Q: Which surface of the target, a glutamine ABC transporter sequence from Pasteurellaceae, does this 73-residue minibinder cover?

Target: MNEQTYAMQLMKDCIPIFTVLADENRHLILKLLLDRGAMNVNQITEQLHLSRPAVSHHLKIMLQANAVSVEQIGKERFYRLAMKEEIEKIGKLVELMRQYCPSQSA

Starting binder: SREEFEDVLIEFLAAAIEAILQARRVSPDGRDELFRIMEELRKELREVIKNLPPDVRARLRERVRKIREKFRQ

A: Two binder helices cover a mostly helical surface. It includes the target's nonpolar Met8, Met11, Ile15, Phe18, Leu21 and Met97, along with its polar His27, Lys31 and Arg98. All structures and outcomes here are computed predictions, with no binding measured.

Q: Is the binder variant Glu4→Leu + Leu9→Asn + Glu33→Arg + Leu45→Tyr a downgrade from the start?

A: Yes, a large predicted downgrade. Originally, binder Leu9 rests on target Met11 and binder Glu33 on target Leu34, while the other two only graze the surface. The variant cannot be placed reliably, so contacts cannot identify the cause.

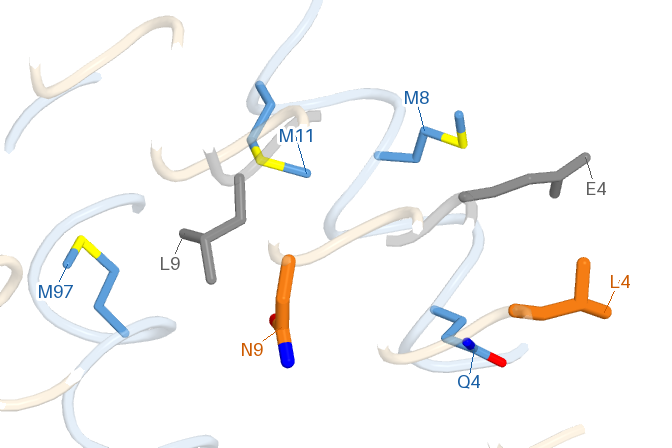
Leu9→Asn and Glu4→Leu near target Met8 and Met11, with old side chains gray, new ones orange and target residues blue. Only one of the repeated predictions is pictured each time, with dashes for its possible hydrogen bonds; the text counts only contacts that most of the models share.

Q: Suppose I claim that Ser1→His + Leu9→Trp binds better than the start. Do you agree?

A: I disagree; it is predicted to bind far worse. Binder position 1 makes no lasting contact either way. The tryptophan keeps target Met11 and adds Met97 and Tyr100, but the binder loses a hydrogen bond to target Ala22 and a salt bridge to target Lys31. The bulky ring may shift the whole binder.

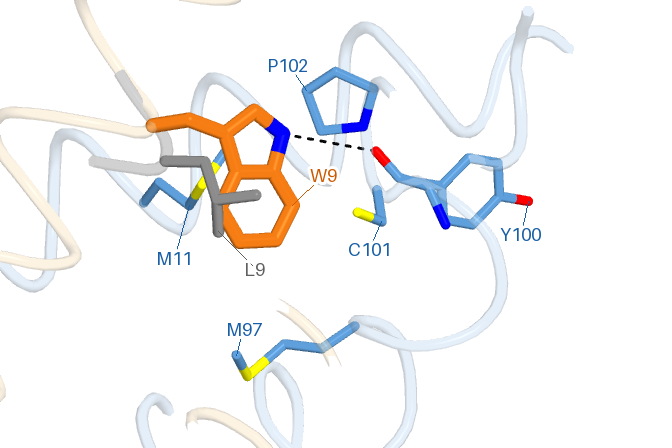
Leu9→Trp beside target Met11, Met97 and Tyr100.

Q: I need at least the starting affinity. Does Phe12→Val + Ala16→Leu clear that bar?

A: No, it is predicted to fall far short, with no dependable binding arrangement. Binder Phe12 normally touches target Met11, Cys14, Phe18, Leu93 and Met97, and binder Ala16 lies against target Phe18. Valine may underfill that hydrophobic patch, and leucine may crowd it.

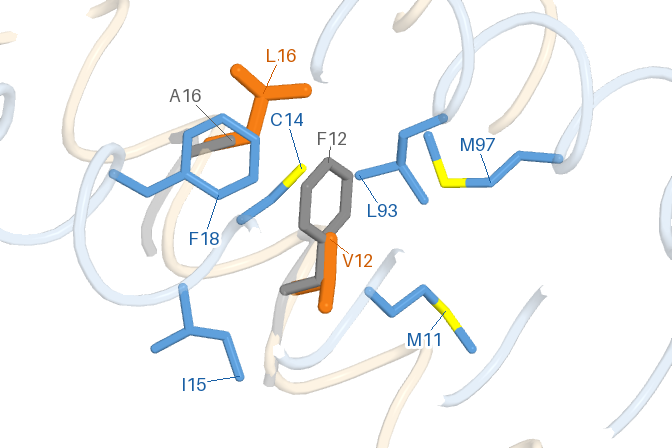
Phe12→Val and Ala16→Leu with target Met11, Phe18 and Met97.

Q: Is Val8→Trp + Ala16→Val + Glu18→Ser + Ala19→His affinity-enhancing, affinity-reducing or neutral?

A: Strongly affinity-reducing in the prediction, and its placement is uncertain. In the starting binder, Val8 meets target Met8, Met11 and Lys12, Glu18 meets target Ala22, and both alanines meet target Phe18. Enlarging several closely packed side chains plausibly holds the helix off the surface.

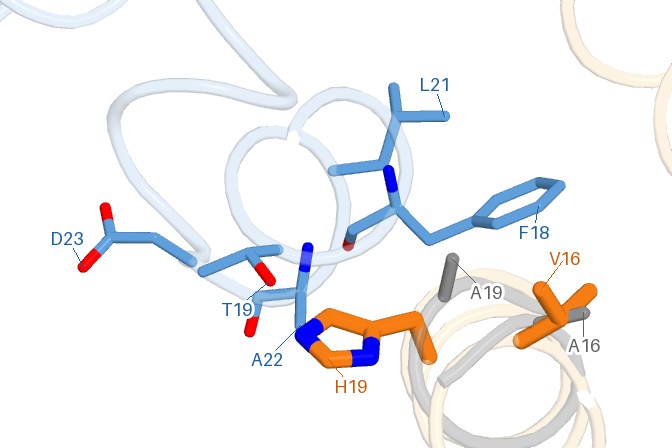
Ala19→His and Ala16→Val, overlaid on the earlier design's pose, near target Phe18 and Leu21.

Q: Should Phe12→Ile + Gln22→Asn + Leu34→Ser + Leu41→Trp count as a downgrade?

A: Yes, a severe one as modelled, with no convincing complex. Besides removing the aromatic ring, it alters the binder's Gln22, which hydrogen-bonds to the backbone of target Ala22, and two leucines that rest on target His27 and Phe18. Their effects cannot be separated.

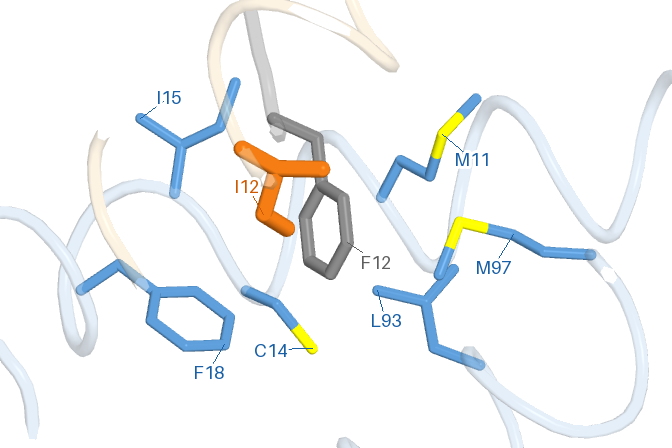
Phe12→Ile among target Cys14, Phe18 and Leu93.

Q: Phe5→Asn + Val8→Trp + Ala16→Leu + Ala19→Leu makes a better binder: agree or disagree?

A: Disagree; computed binding is much worse, and the new contacts are uncertain. Binder Phe5 covers target Gln4, Met8 and Met11, which a small polar asparagine would probably do poorly. The other three substitutions again add bulk where smaller residues already reach the target.

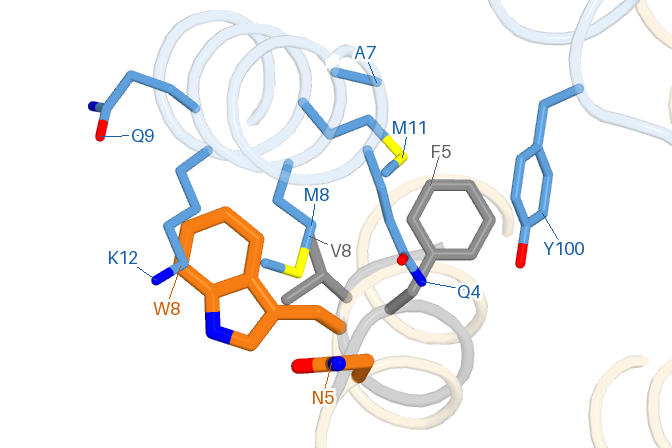
Val8→Trp and Phe5→Asn, superimposed on the earlier design's pose, near target Gln4, Met8 and Met11.

Q: Is Phe5→Tyr + Ile37→Trp at least as good as the start?

A: Yes, and it is predicted to surpass it. Binder Tyr5 keeps the phenylalanine's partners and adds target Pro102. Binder Ile37 has no stable contact, whereas tryptophan reaches target Ile87 and Ile90. Wider hydrophobic coverage is a likely reason, though either substitution could be responsible. Both carry forward in the best design so far.

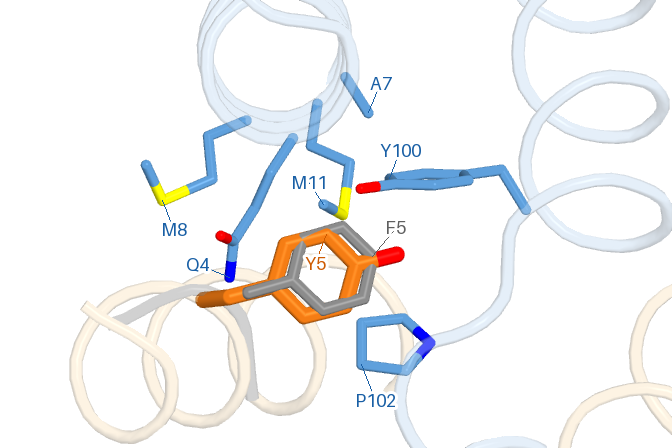
Phe5→Tyr with target Gln4, Met8, Met11 and Pro102.

Q: Against that design, how would you classify Glu11→Leu + Leu52→Thr?

A: As sharply reducing predicted affinity, with no trustworthy placement. Binder Glu11 lies on target Ile15, while binder Leu52 sits in a loop without a regular target partner. These contacts do not explain so large a loss.

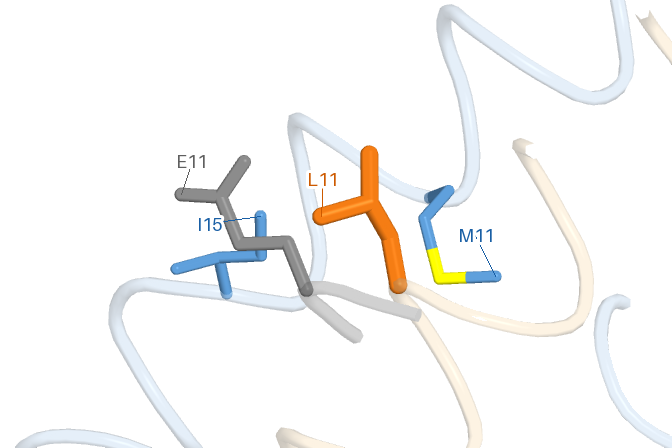
Glu11→Leu near target Met11 and Ile15.

Q: Is Phe12→Asn + Val48→Phe a step down?

A: Yes, a long step down in the prediction. Binder Asn12 hydrogen-bonds to the backbone of target Met11 but gives up the ring's contacts with target Cys14, Ile15, Phe18, Leu93 and Met97. Binder Phe48 keeps target Met97 and adds Cys101. The lost nonpolar packing seems the likelier cause.

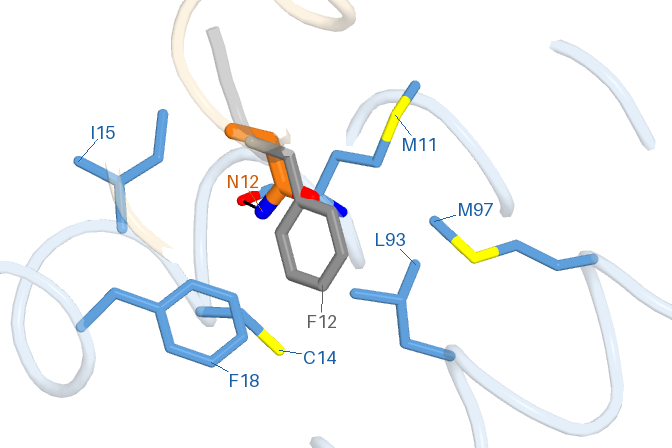
Phe12→Asn amid target Met11, Phe18 and Met97.

Q: Would you agree that Glu11→Asp + Ala23→Ser + Asp32→Gly + Glu40→Asp improves binding?

A: No; predicted binding is about equal. The shorter binder Asp11 only brushes target Ile15, and binder positions 23, 32 and 40 have little or no contact before or after, so there may be little to lose. None of these is kept.

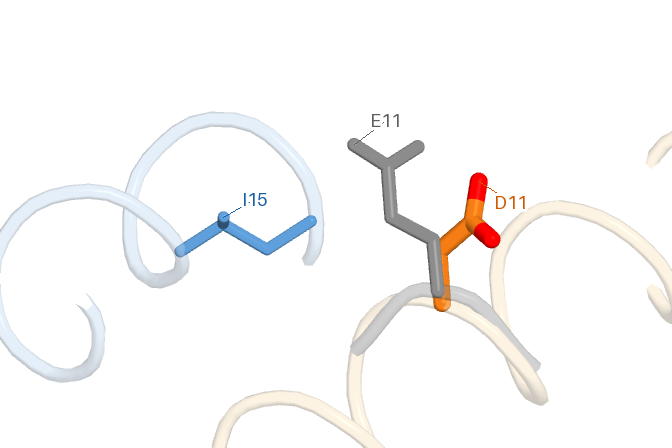
Glu11→Asp beside target Ile15.

Q: Does Glu11→Lys + Phe12→Tyr + Ala19→Leu + Leu34→Ile at least match the best design so far?

A: No, it is expected to fall well short, and no clear binding geometry emerges. Tyrosine may push a hydroxyl into the nonpolar patch, and leucine may crowd target Phe18 and Leu21. With a charge reversal and a reshaped binder residue 34 as well, the cause stays open.

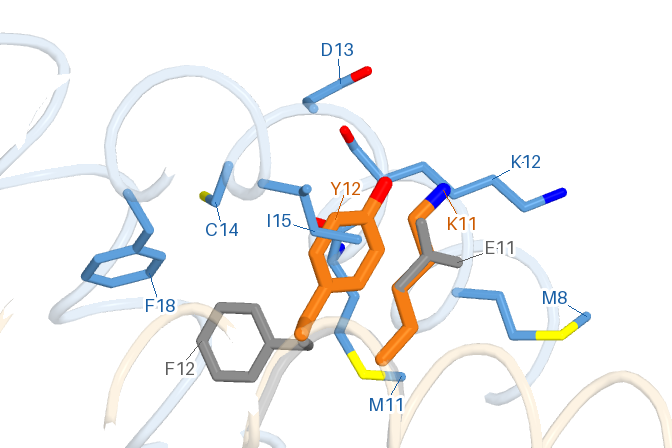
Phe12→Tyr and Glu11→Lys, overlaid on the earlier design's pose, with target Met11, Ile15 and Phe18.

Q: Does Leu34→Arg + Leu52→Ile enhance affinity, reduce it or leave it alone?

A: It greatly reduces predicted affinity, leaving the binder's position unresolved. In the best design so far, binder Leu34 nestles against target Leu21, His27 and Leu30. That largely nonpolar site probably suits charged arginine badly, though the loop substitution may contribute.

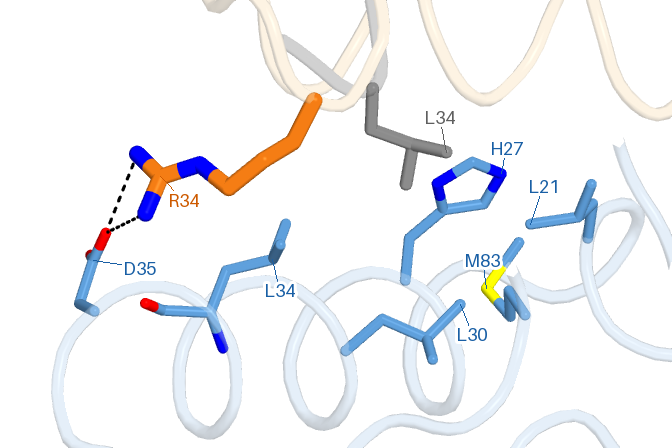
Leu34→Arg near target Leu21, His27 and Leu30.

Q: Would Tyr5→Asp + Ala19→Met be a downgrade?

A: Yes, a predicted downgrade. Binder Asp5 hydrogen-bonds to target Gln4 but loses the ring's packing against target Met11 and Pro102. Binder Met19 keeps target Phe18 and Leu21 and adds a backbone hydrogen bond to target His27, while the bond to target Ala22 disappears. The new polar contacts apparently fail to offset the losses.

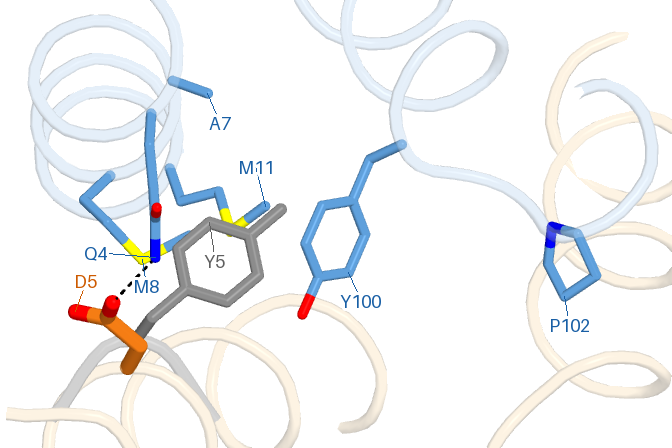
Tyr5→Asp with target Gln4, Met11 and Pro102.

Q: My claim is that Ala15→Ile + Ala16→Leu + Val26→Ile + Glu47→Trp binds better. Agree?

A: Disagree; modelled binding is far worse. Binder Ile15 and Leu16 both press on target Phe18, which binder Ala19 no longer touches, suggesting crowding. Binder Ile26 keeps target His27 and Leu28 but loses Glu24, and binder Trp47 gains target Arg98. Binder Asp32 also comes near target Asp35, a possible repulsion.

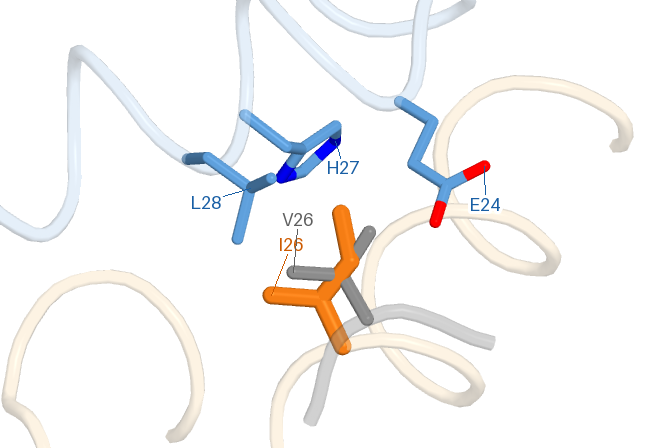
Val26→Ile beside target Glu24, His27 and Leu28.

Q: Does Gln22→His + Val26→Thr meet the standard of the best design so far?

A: Yes, it roughly matches it in the prediction, but is not adopted. Histidine preserves glutamine's hydrogen bond to the backbone of target Ala22, and threonine, shaped like valine, still meets target Glu24 and His27. Losing their contacts with target Asp23 and Leu28 seems to cost little.

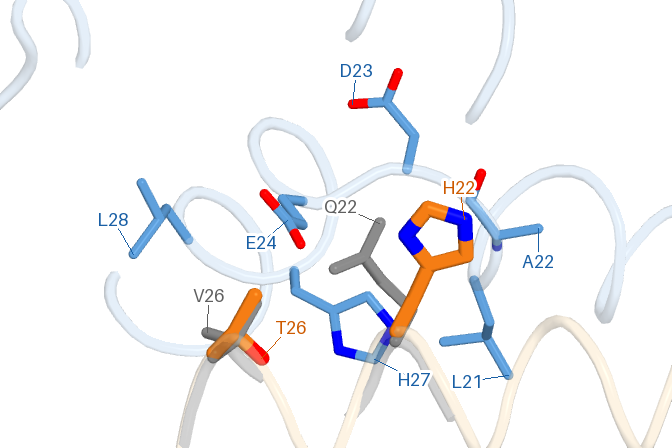
Gln22→His and Val26→Thr with target Ala22, Glu24 and His27.

Q: Which is Leu34→Ile + Leu45→Tyr: enhancing, reducing or neutral?

A: Affinity-reducing, as computed. Binder Ile34 loses target His27 and only skims target Leu21 and Leu30. Binder Tyr45 settles against target Val94 and Met97, where leucine hardly reaches Val94. Isoleucine's different branching may fit poorly, or the tyrosine may displace the helix.

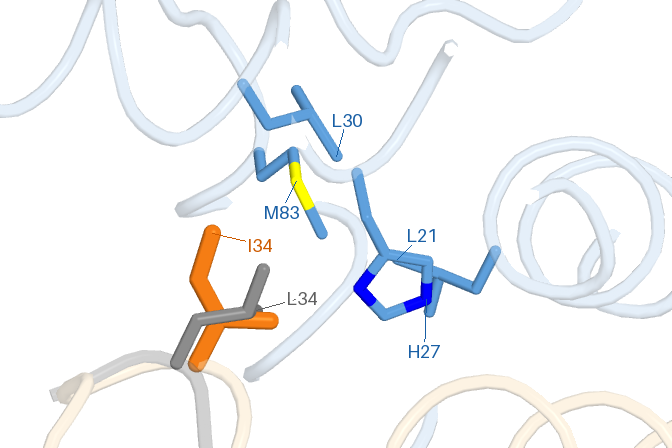
Leu34→Ile with target Leu21, His27 and Leu30.

Q: Should I consider Gln22→Met + Ser27→Tyr a downgrade?

A: No, a predicted upgrade, and both substitutions are kept. Binder Met22 still lies along target Ala22, Asp23 and Glu24, without the hydrogen bond. In the binder's loop, Ser27 has no consistent partner, but Tyr27 both packs against target His27 and hydrogen-bonds to it, which may more than compensate.

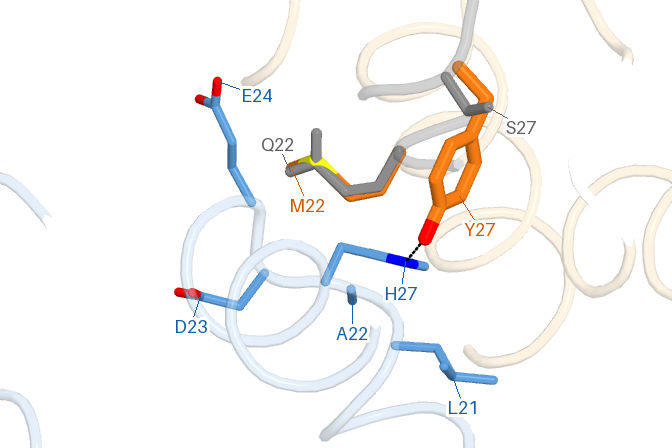
Gln22→Met and Ser27→Tyr near target Ala22, Glu24 and His27.

Q: Arg2→Pro + Glu44→Met beats that new design: agree or disagree?

A: Disagree; expected binding is about the same, so neither is retained. Neither residue at binder position 2 engages the target. Binder Met44 keeps target Val94 but loses glutamate's salt bridge to target Arg98, suggesting that this charge pair is dispensable.

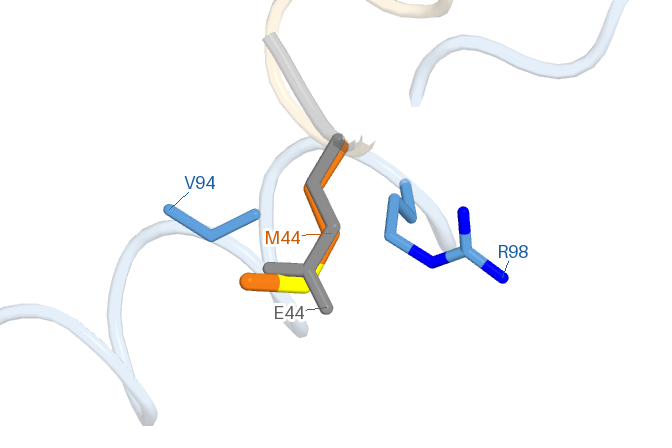
Glu44→Met beside target Val94 and Arg98.

Q: I need something no worse than the best design so far. Does Arg2→Glu + Val8→Leu + Leu9→Ala + Glu33→Pro qualify?

A: Yes, and it is predicted to do better, so all four are kept. Binder Leu8 retains target Met8, Met11 and Lys12, and binder Ala9 retains target Met11. Binder Glu2 and Pro33 newly reach target Pro102 and Leu34, respectively. Binder Glu6 gains a hydrogen bond to target Tyr100, while the salt bridge to target Arg98 goes. The smaller alanine may let the helix settle closer, but no variant isolates it.

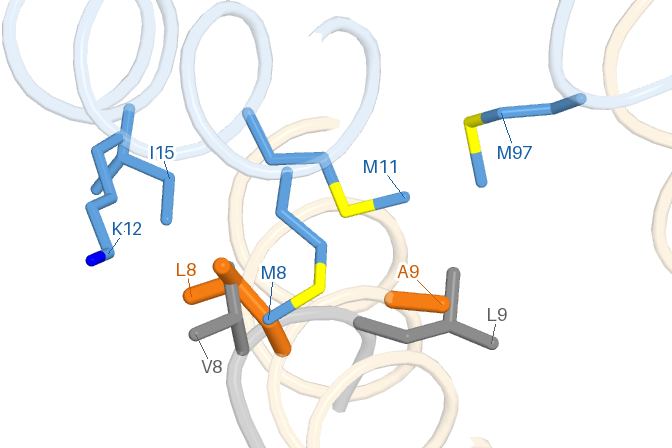
Val8→Leu and Leu9→Ala with target Met8, Met11 and Lys12.

Q: Which design is best overall?

A: That one, which is predicted to bind far better than the start and has a confidently modelled interface. It carries Arg2→Glu + Phe5→Tyr + Val8→Leu + Leu9→Ala + Gln22→Met + Ser27→Tyr + Glu33→Pro + Ile37→Trp.

Final binder: SEEEYEDLAIEFLAAAIEAILMARRVYPDGRDPLFRWMEELRKELREVIKNLPPDVRARLRERVRKIREKFRQ

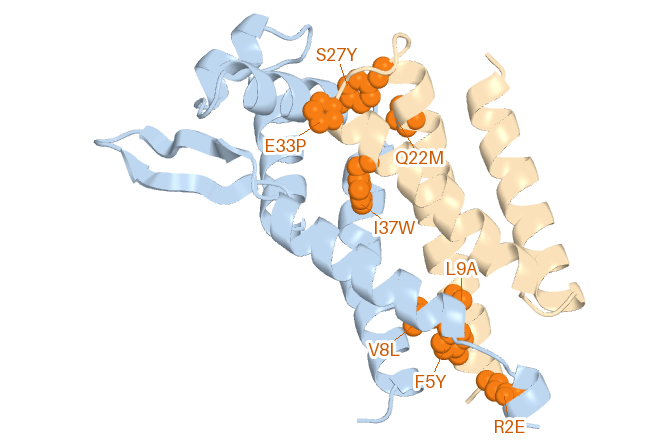
The final complex, with the target pale blue, the binder pale orange and side chains that differ from the start as orange spheres.

Q: What does this target want from a binder?

A: The predictions favor broad hydrophobic coverage, though substitutions come in groups and each position's role is inferred. At the centre, they favor binder Phe12 among target Met11, Phe18 and Met97, with small alanines at binder positions 16 and 19. Every variant changing any of those three fares worse.

Around that centre, they favor an aromatic ring at binder position 5, aliphatic residues at 8 and 9, and leucine at 34. The best design extends its reach with Trp37 against target Ile87 and Ile90, and with Tyr27 against target His27. Binder position 22 accepts glutamine, histidine or methionine, and the salt bridge to target Arg98 appears optional.

The predictions argue against shrinking binder Phe12 or making it polar, adding bulk around target Phe18, placing tryptophan at binder position 8 or 9, and putting charged or small polar side chains at binder position 5 or 34.